# Reshaping a minibinder for a Pseudomonas cytoplasmic protein

The target was a cytoplasmic protein from Pseudomonas, or possibly one domain of it. Its binding site combined a helix near the N-terminus with several loops.

Target sequence: MNHFDTELEKSLKTDNIHYERLPKKDEENLINKIQQKITFSGSQINWKILQNATDLSHIDKSLAFSEISEKLNSLGVQRVIFLGDSAIEYAYSIAIADLRRALDIFAEFPQHTYIFPEQLHWIACLAFEGHIDYADLPYDEA

Starting binder, 88 residues: SMSKEEAEEIKKLIEKYLEVSERTKKQPATEEDRKELLKIGEKIVDEMPEDEDFKGLKEFGEYIVGDYPKAFKKLAKHMLAYLEDILK

Structure prediction before any mutation:
Amino acid sequence: MNHFDTELEKSLKTDNIHYERLPKKDEENLINKIQQKITFSGSQINWKILQNATDLSHIDKSLAFSEISEKLNSLGVQRVIFLGDSAIEYAYSIAIADLRRALDIFAEFPQHTYIFPEQLHWIACLAFEGHIDYADLPYDEA
Amino acid sequence: SMSKEEAEEIKKLIEKYLEVSERTKKQPATEEDRKELLKIGEKIVDEMPEDEDFKGLKEFGEYIVGDYPKAFKKLAKHMLAYLEDILK
Repeated sequence: MNHFDTELEKSLKTDNIHYERLPKKDEENLINKIQQKITFSGSQINWKILQNATDLSHIDKSLAFSEISEKLNSLGVQRVIFLGDSAIEYAYSIAIADLRRALDIFAEFPQHTYIFPEQLHWIACLAFEGHIDYADLPYDEA
Repeated sequence: SMSKEEAEEIKKLIEKYLEVSERTKKQPATEEDRKELLKIGEKIVDEMPEDEDFKGLKEFGEYIVGDYPKAFKKLAKHMLAYLEDILK
């Protein structure tokens, strides 16, 4: 485990955030599911083709994180996955009650941080370029 | 793994980078300020080891050092914290 994950987990523990580090196999399955469901334009999600895509990049960061938290809470999920593509090696499952504080912690790491429920019917990204976006994704039902 | 001597060298570069960043926080930063920050930042990346603790971060650092200075500053701060832990 690289040092950045060690530092992240220290911060989560200090703030009493309920988290689970996911096994690498589970992370690989999530990455595969993202790649199957989401079209990328280079290294970034192609937000323009997603349903209800919302750009929060121009509002206060605290308000943006509050809106993301409200959206995820409205989905009725108990846990939310944080997946990074650069600095943080592992994916983390975070209890919904701790979501708002977790956003502040993960945002301090220079990466694309993807935030989504396990069902992957919604996704947000905190990008190191400064973008904050979210969108609806289709459900997996046949 | 990184030796103490390597850690000391990179720590000095990061401290210089952050010092210059704070000194040049007047708005807007000049072309000369950006060139100095880039020069120091590129040297930090060049000195970064390719070991388990820095897996993939050298390539990422190369990508962000010039075009995303706010992200690079975050990377540098995390590296400084790590280096201070090793050098205790």

Initially, the binder's helices 3 and 4 covered the target's hydrophobic F4, P110 and F128, with the target's acidic E108 and E129 alongside. All structures and outcomes here were computed by a model rather than measured. Each variant added swaps to the running best, the top design up to that point. Swapped residues always belong to the binder.

## E59R and Y63E

On helix 3, E59 had no lasting target contact, while Y63 rested against the target's F128. The prediction was that these swaps may make the binder less potent than the running best. No reliable binding arrangement emerged, leaving the cause unclear.

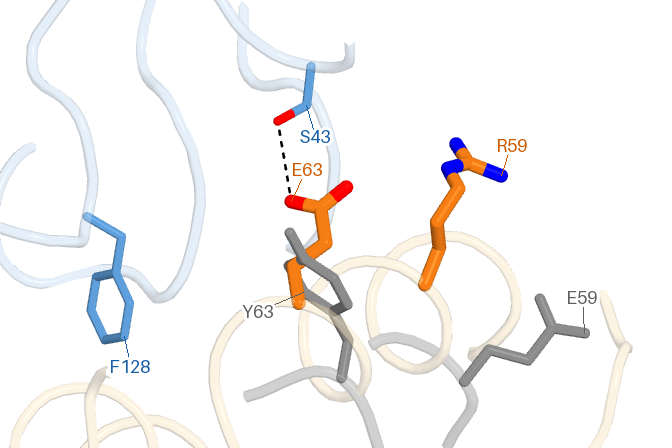
Y63E and E59R near the target's S43 and F128, with old side chains gray, new ones orange and target residues blue. The close-ups each come from a single predicted structure, whose polar contacts are dashed; the text goes by what most predictions agree on, which may be fewer bonds.

## E59R, F60L and Y63E

The same pair returned with a swap of helix 3's F60, which lay against the target's P110 and F128. The modelled result was likely a far better binder, and it became the running best.

L60 touched the target's S86, P110 and F128, E63 hydrogen-bonded to its S43 and H112, and R59 grazed its D85. Only F60L separated this variant from the previous one, so leucine made the difference in this background. Its smaller side chain may have let E63 reach those polar partners.

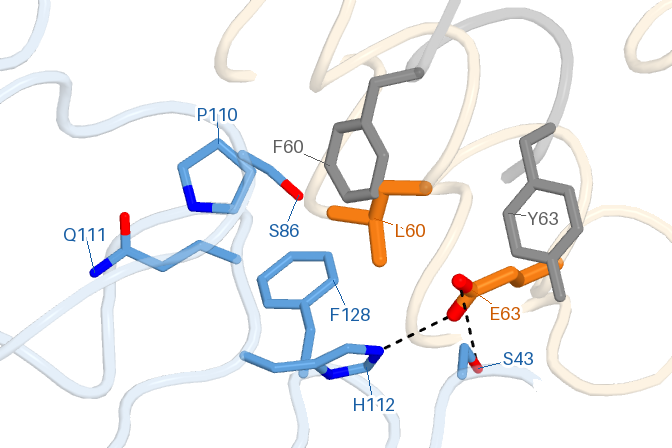
F60L and Y63E among the target's S43, S86, P110, H112 and F128.

## G56Y, L60T and H78Y

On helix 3, G56's backbone hydrogen-bonded to the target's S86, which L60 also touched. Helix 4's H78 met the target's F4, P110 and E108 backbone. Predicted binding strength seemed far lower than for the running best. The model could not place the binder confidently. Bulky tyrosines may have crowded the interface, or threonine may have underfilled it.

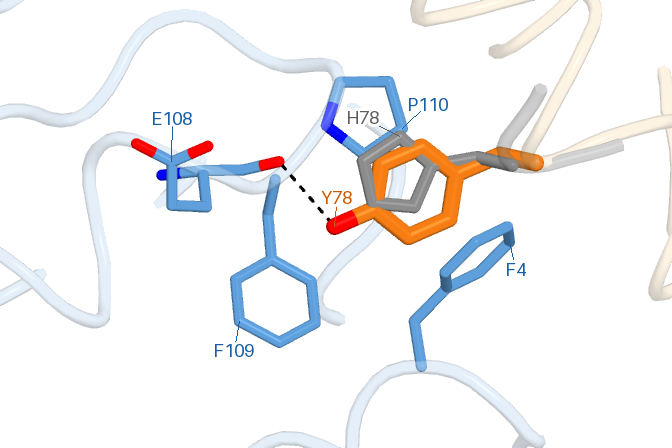
H78Y beside the target's F4, E108, F109 and P110.

## L60K and L75N

L60 and helix 4's L75 both leaned on the target's P110. Per the model, binding fell far below the running best. No dependable complex formed, plausibly because burying charged or polar groups against a hydrophobic patch is costly.

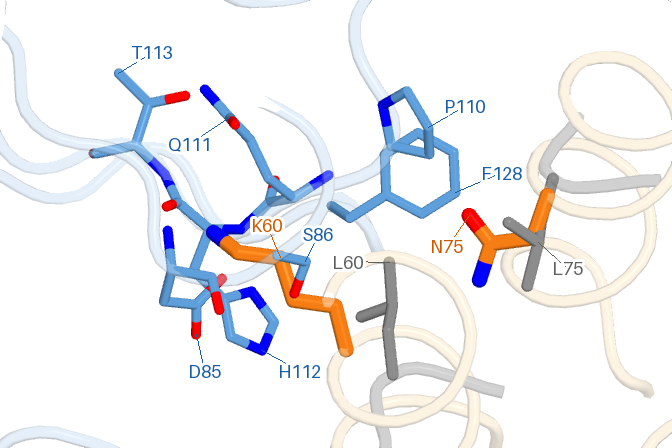
L60K and L75N, laid onto the earlier pose, near the target's S86, P110 and F128.

## L57F and R59N

Helix 3's L57 nestled against the target's F4, A87 and P110, while R59 brushed its D85. In the prediction, this variant seemed to bind less strongly than the running best.

F57 met the target's H3 and F4, and N59 found no steady partner. The binder shifted, and E63 lost its hydrogen bond to the target's H112. The larger ring may have pushed the helix aside.

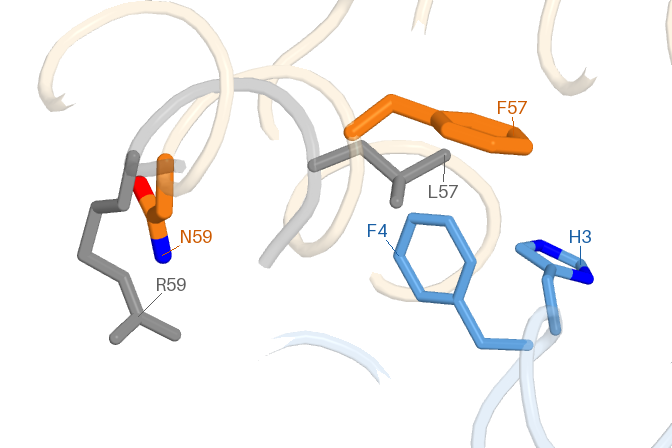
L57F and R59N with the target's H3 and F4, the old binder laid onto the new pose.

## L57W and A71Y

L57 sat against the target's F4, A87 and P110, and helix 4's A71 against its F128 and E129. Predicted affinity was greatly diminished versus the running best. The binder's placement became uncertain, perhaps because one or both large rings lacked room.

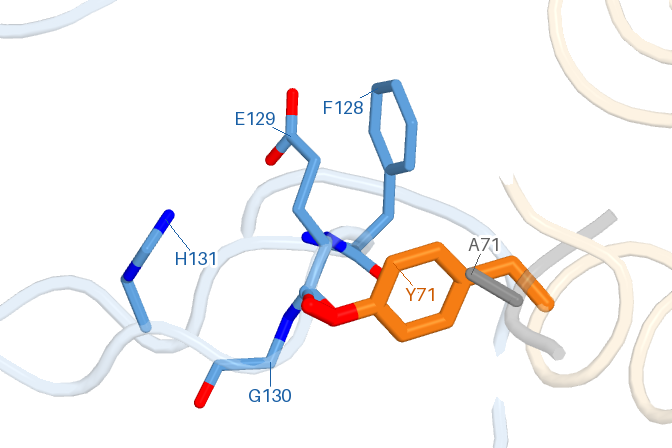
A71Y beside the target's F128, E129, G130 and H131.

## K39E and Y68D

Helix 2's K39 had no steady target contact, while the loop residue Y68 lay against the target's E129. The model suggested these swaps may make the binder more potent than the running best, and both were kept.

E39 remained without a partner, and D68 only skimmed the target's E129. Elsewhere, the binder's E52 and D53 engaged the target's N2 and H3, and its K74 hydrogen-bonded to the target's F128 backbone, though L75 and H78 lost contacts. The swapped residues' own contacts did not explain the gain.

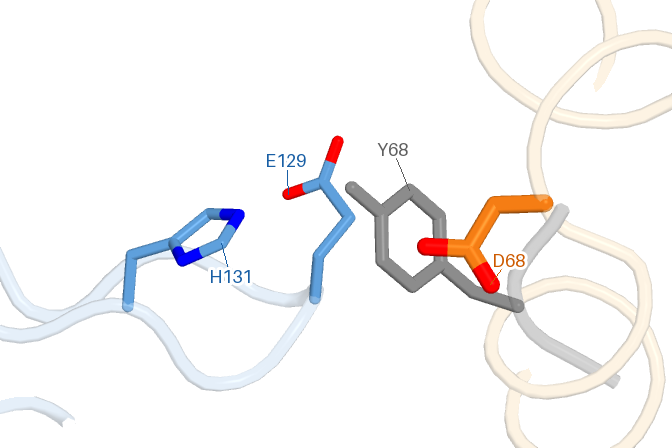
Y68D near the target's E129 and H131.

## R59Y and H78K

R59 grazed the target's D85, and H78 now rested on its P110 and F128. The computed result was likely a poorer binder than the running best.

Y59 made no lasting contact. K78 formed a salt bridge with the target's E108 and still touched its P110, but not F128. The new charge pair may not have repaid the lost contacts.

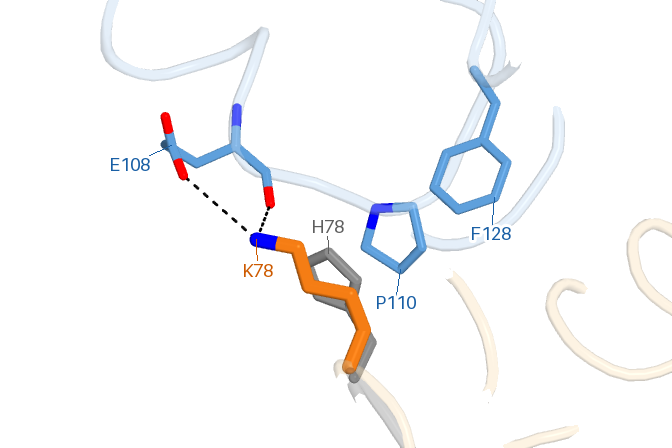
H78K with the target's E108, P110 and F128.

## L60F and E63D

L60 touched the target's S86, P110 and F128, while E63 hydrogen-bonded to its S43 and H112. Modelled binding strength appeared far below that of the running best, with no trustworthy placement. As in the first variant, phenylalanine may have paired badly with an acid at 63. Aspartate also has a shorter reach.

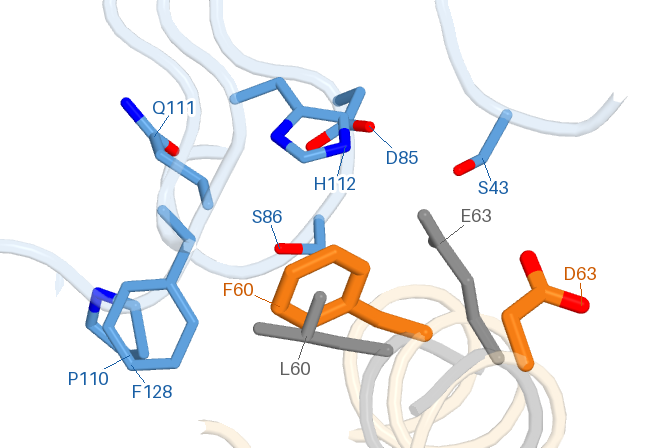
L60F and E63D near the target's S43, S86, P110, H112 and F128.

## L57T and D85Y

L57 contacted the target's F4, A87 and P110, while the binder's own D85, on helix 4, brushed the target's H3. Per the model, binding dropped steeply from the running best. The complex was unresolved, though small, polar threonine would plausibly cover that patch poorly.

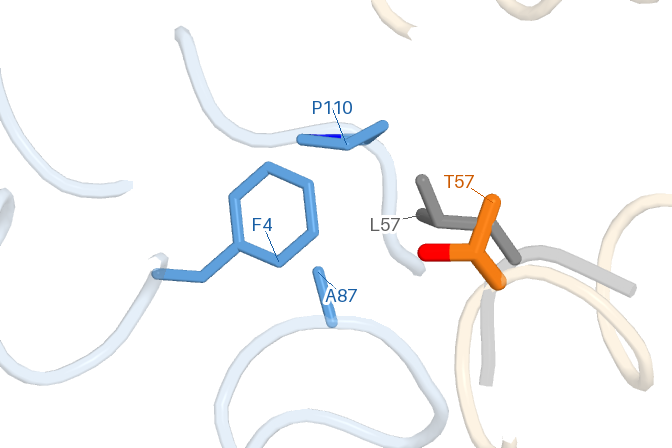
L57T against the target's F4, A87 and P110.

## S3N, L60I and A76L

Neither S3, in a loop, nor helix 4's A76 steadily touched the target, whereas L60 met its S86, P110 and F128. This variant seemed, by prediction, to bind much less strongly than the running best. Without a credible complex, the contacts offered no explanation.

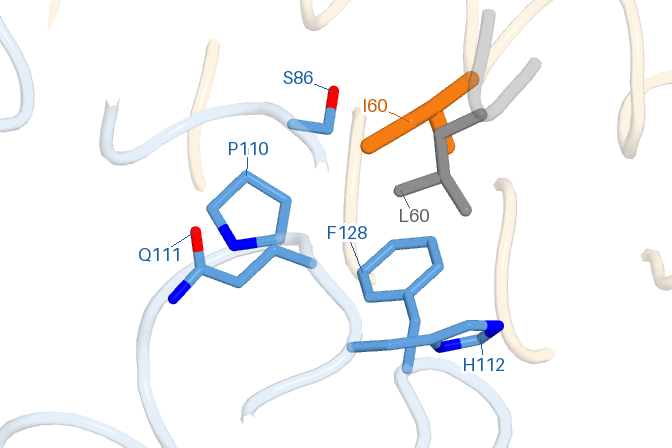
L60I among the target's S86, P110, Q111, H112 and F128.

## D53N and E63P

The loop residue D53 hydrogen-bonded to the target's H3 backbone, and E63 to its S43 and H112. Expected affinity was sharply reduced versus the running best. The model found no convincing fit. Proline cannot make glutamate's side-chain hydrogen bonds and may also have bent helix 3.

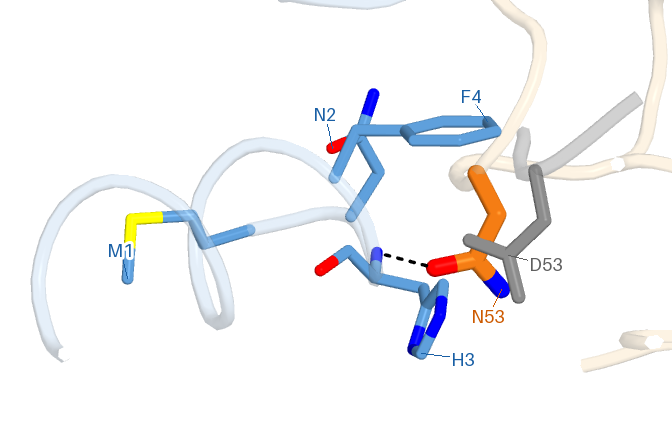
D53N beside the target's M1, N2, H3 and F4.

## E63Y and D68Y

These swaps restored the starting tyrosines where E63 bonded to the target's S43 and H112 and D68 skimmed its E129. The prediction was that they may leave the binder far less potent than the running best.

Yet Y63 hydrogen-bonded to the target's Q44 and E129, and Y68 to its H131. Meanwhile, the binder's E52 and D53 lost their bonds to the target's N2 and H3. Gains at one edge of the site may have cost more at the other.

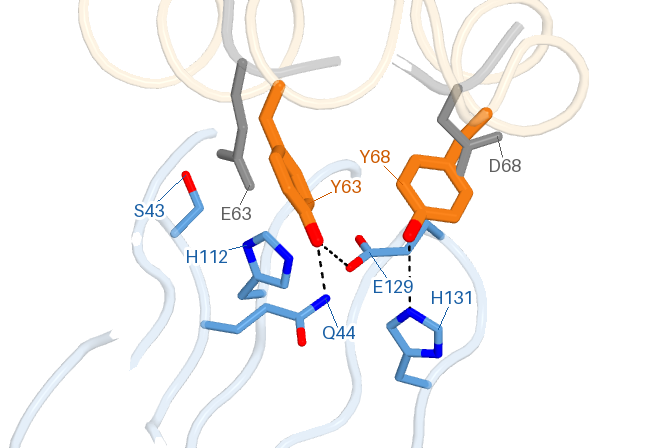
E63Y and D68Y with the target's S43, Q44, H112, E129 and H131.

## L60I and H78M

L60 and H78 both touched the target's P110 and F128, and L60 also reached its S86. The modelled variant was likely a poorer binder than the running best.

Both replacements kept the shared contacts, but I60 missed the target's S86. Isoleucine branches closer to the backbone and may fit less well, although neither variant containing it tested it alone.

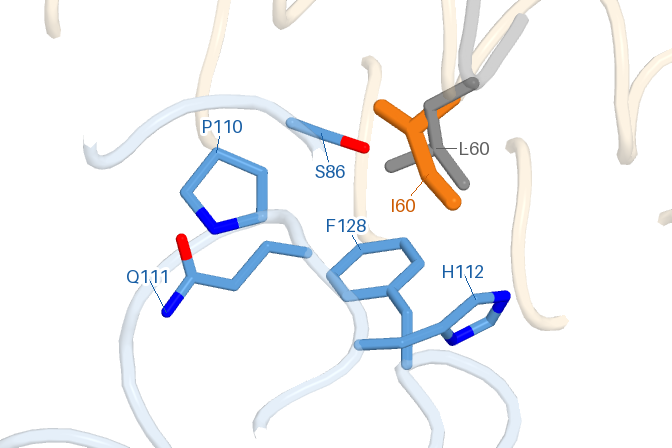
L60I near the target's S86, P110, H112 and F128.

## D53Y and H78F

D53 held the target's H3, and H78 lay against its P110 and F128. Computed binding strength looked far lower than for the running best. No clear binding mode remained to show which swap was responsible.

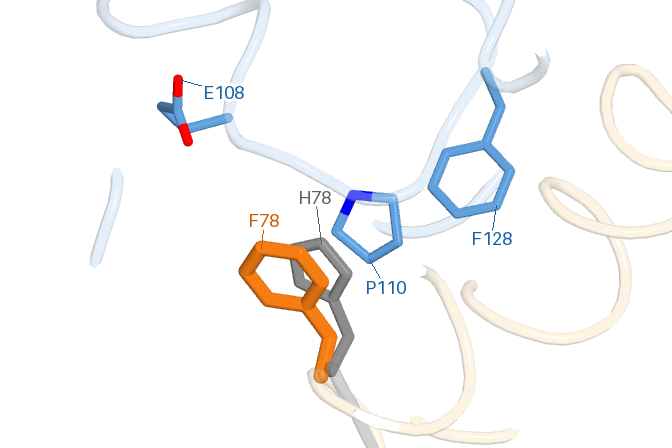
H78F, laid onto the earlier pose, beside the target's E108, P110 and F128.

## G61A and I64L

On helix 3, G61 had no steady target contact, while I64 met the target's F128 and E129. Per the model, binding moved upward from the running best, and both swaps were kept.

L64 retained the same partners, and A61 gained none, so the contacts did not explain the rise. Alanine and leucine favor helices more than glycine and isoleucine do, and may have steadied helix 3.

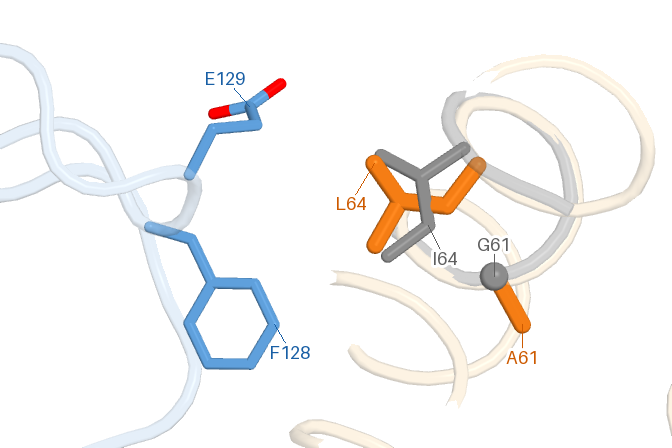
I64L and G61A with the target's F128 and E129.

## A71M and K74F

On helix 4, A71 touched the target's E129, while K74 lay along its F128 and hydrogen-bonded to that residue's backbone. In the model, this variant seemed to bind far less strongly than the running best. Its position was uncertain. Phenylalanine cannot supply lysine's hydrogen bond, and methionine may have been too large.

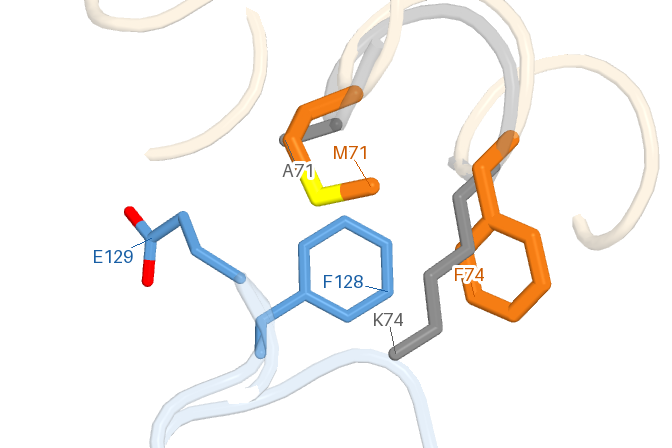
A71M and K74F beside the target's F128 and E129.

## The overall best design

The best design carried K39E, E59R, F60L, G61A, Y63E, I64L and Y68D. It was predicted to bind far better than the start, with a confidently modelled interface.

Final sequence: SMSKEEAEEIKKLIEKYLEVSERTKKQPATEEDRKELLEIGEKIVDEMPEDEDFKGLKRLAEELVGDDPKAFKKLAKHMLAYLEDILK

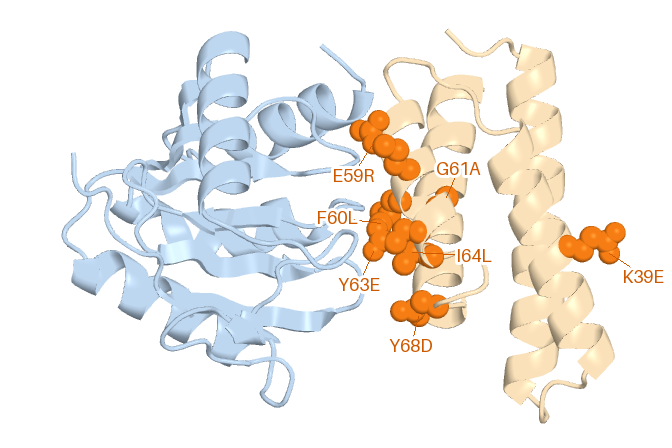
The final complex, with the target pale blue, the binder pale orange and side chains changed from the start as orange spheres.

## What this target wants from a binder

The predictions favored medium-sized hydrophobic side chains along helix 3: L57 against the target's F4, A87 and P110, L60 against its S86 and F128, and L64 against its F128 and E129. Only leucine at 60 was isolated by a direct comparison, so the other preferences are more tentative.

Around that core, they favored polar residues: E63 bonding to the target's S43, K74 to its F128 backbone, and E52 and D53 to its N-terminal backbone, with H78 covering its P110 and F128. Small side chains at binder positions 68 and 71 and a helix-friendly alanine at 61 also featured in the best design.

The predictions argued against bulky aromatics at binder positions 57 and 71, polar residues at 57, 60 and 75, proline within helix 3, and replacing H78. Added hydrogen bonds or salt bridges did not ensure better predicted binding when existing contacts were lost.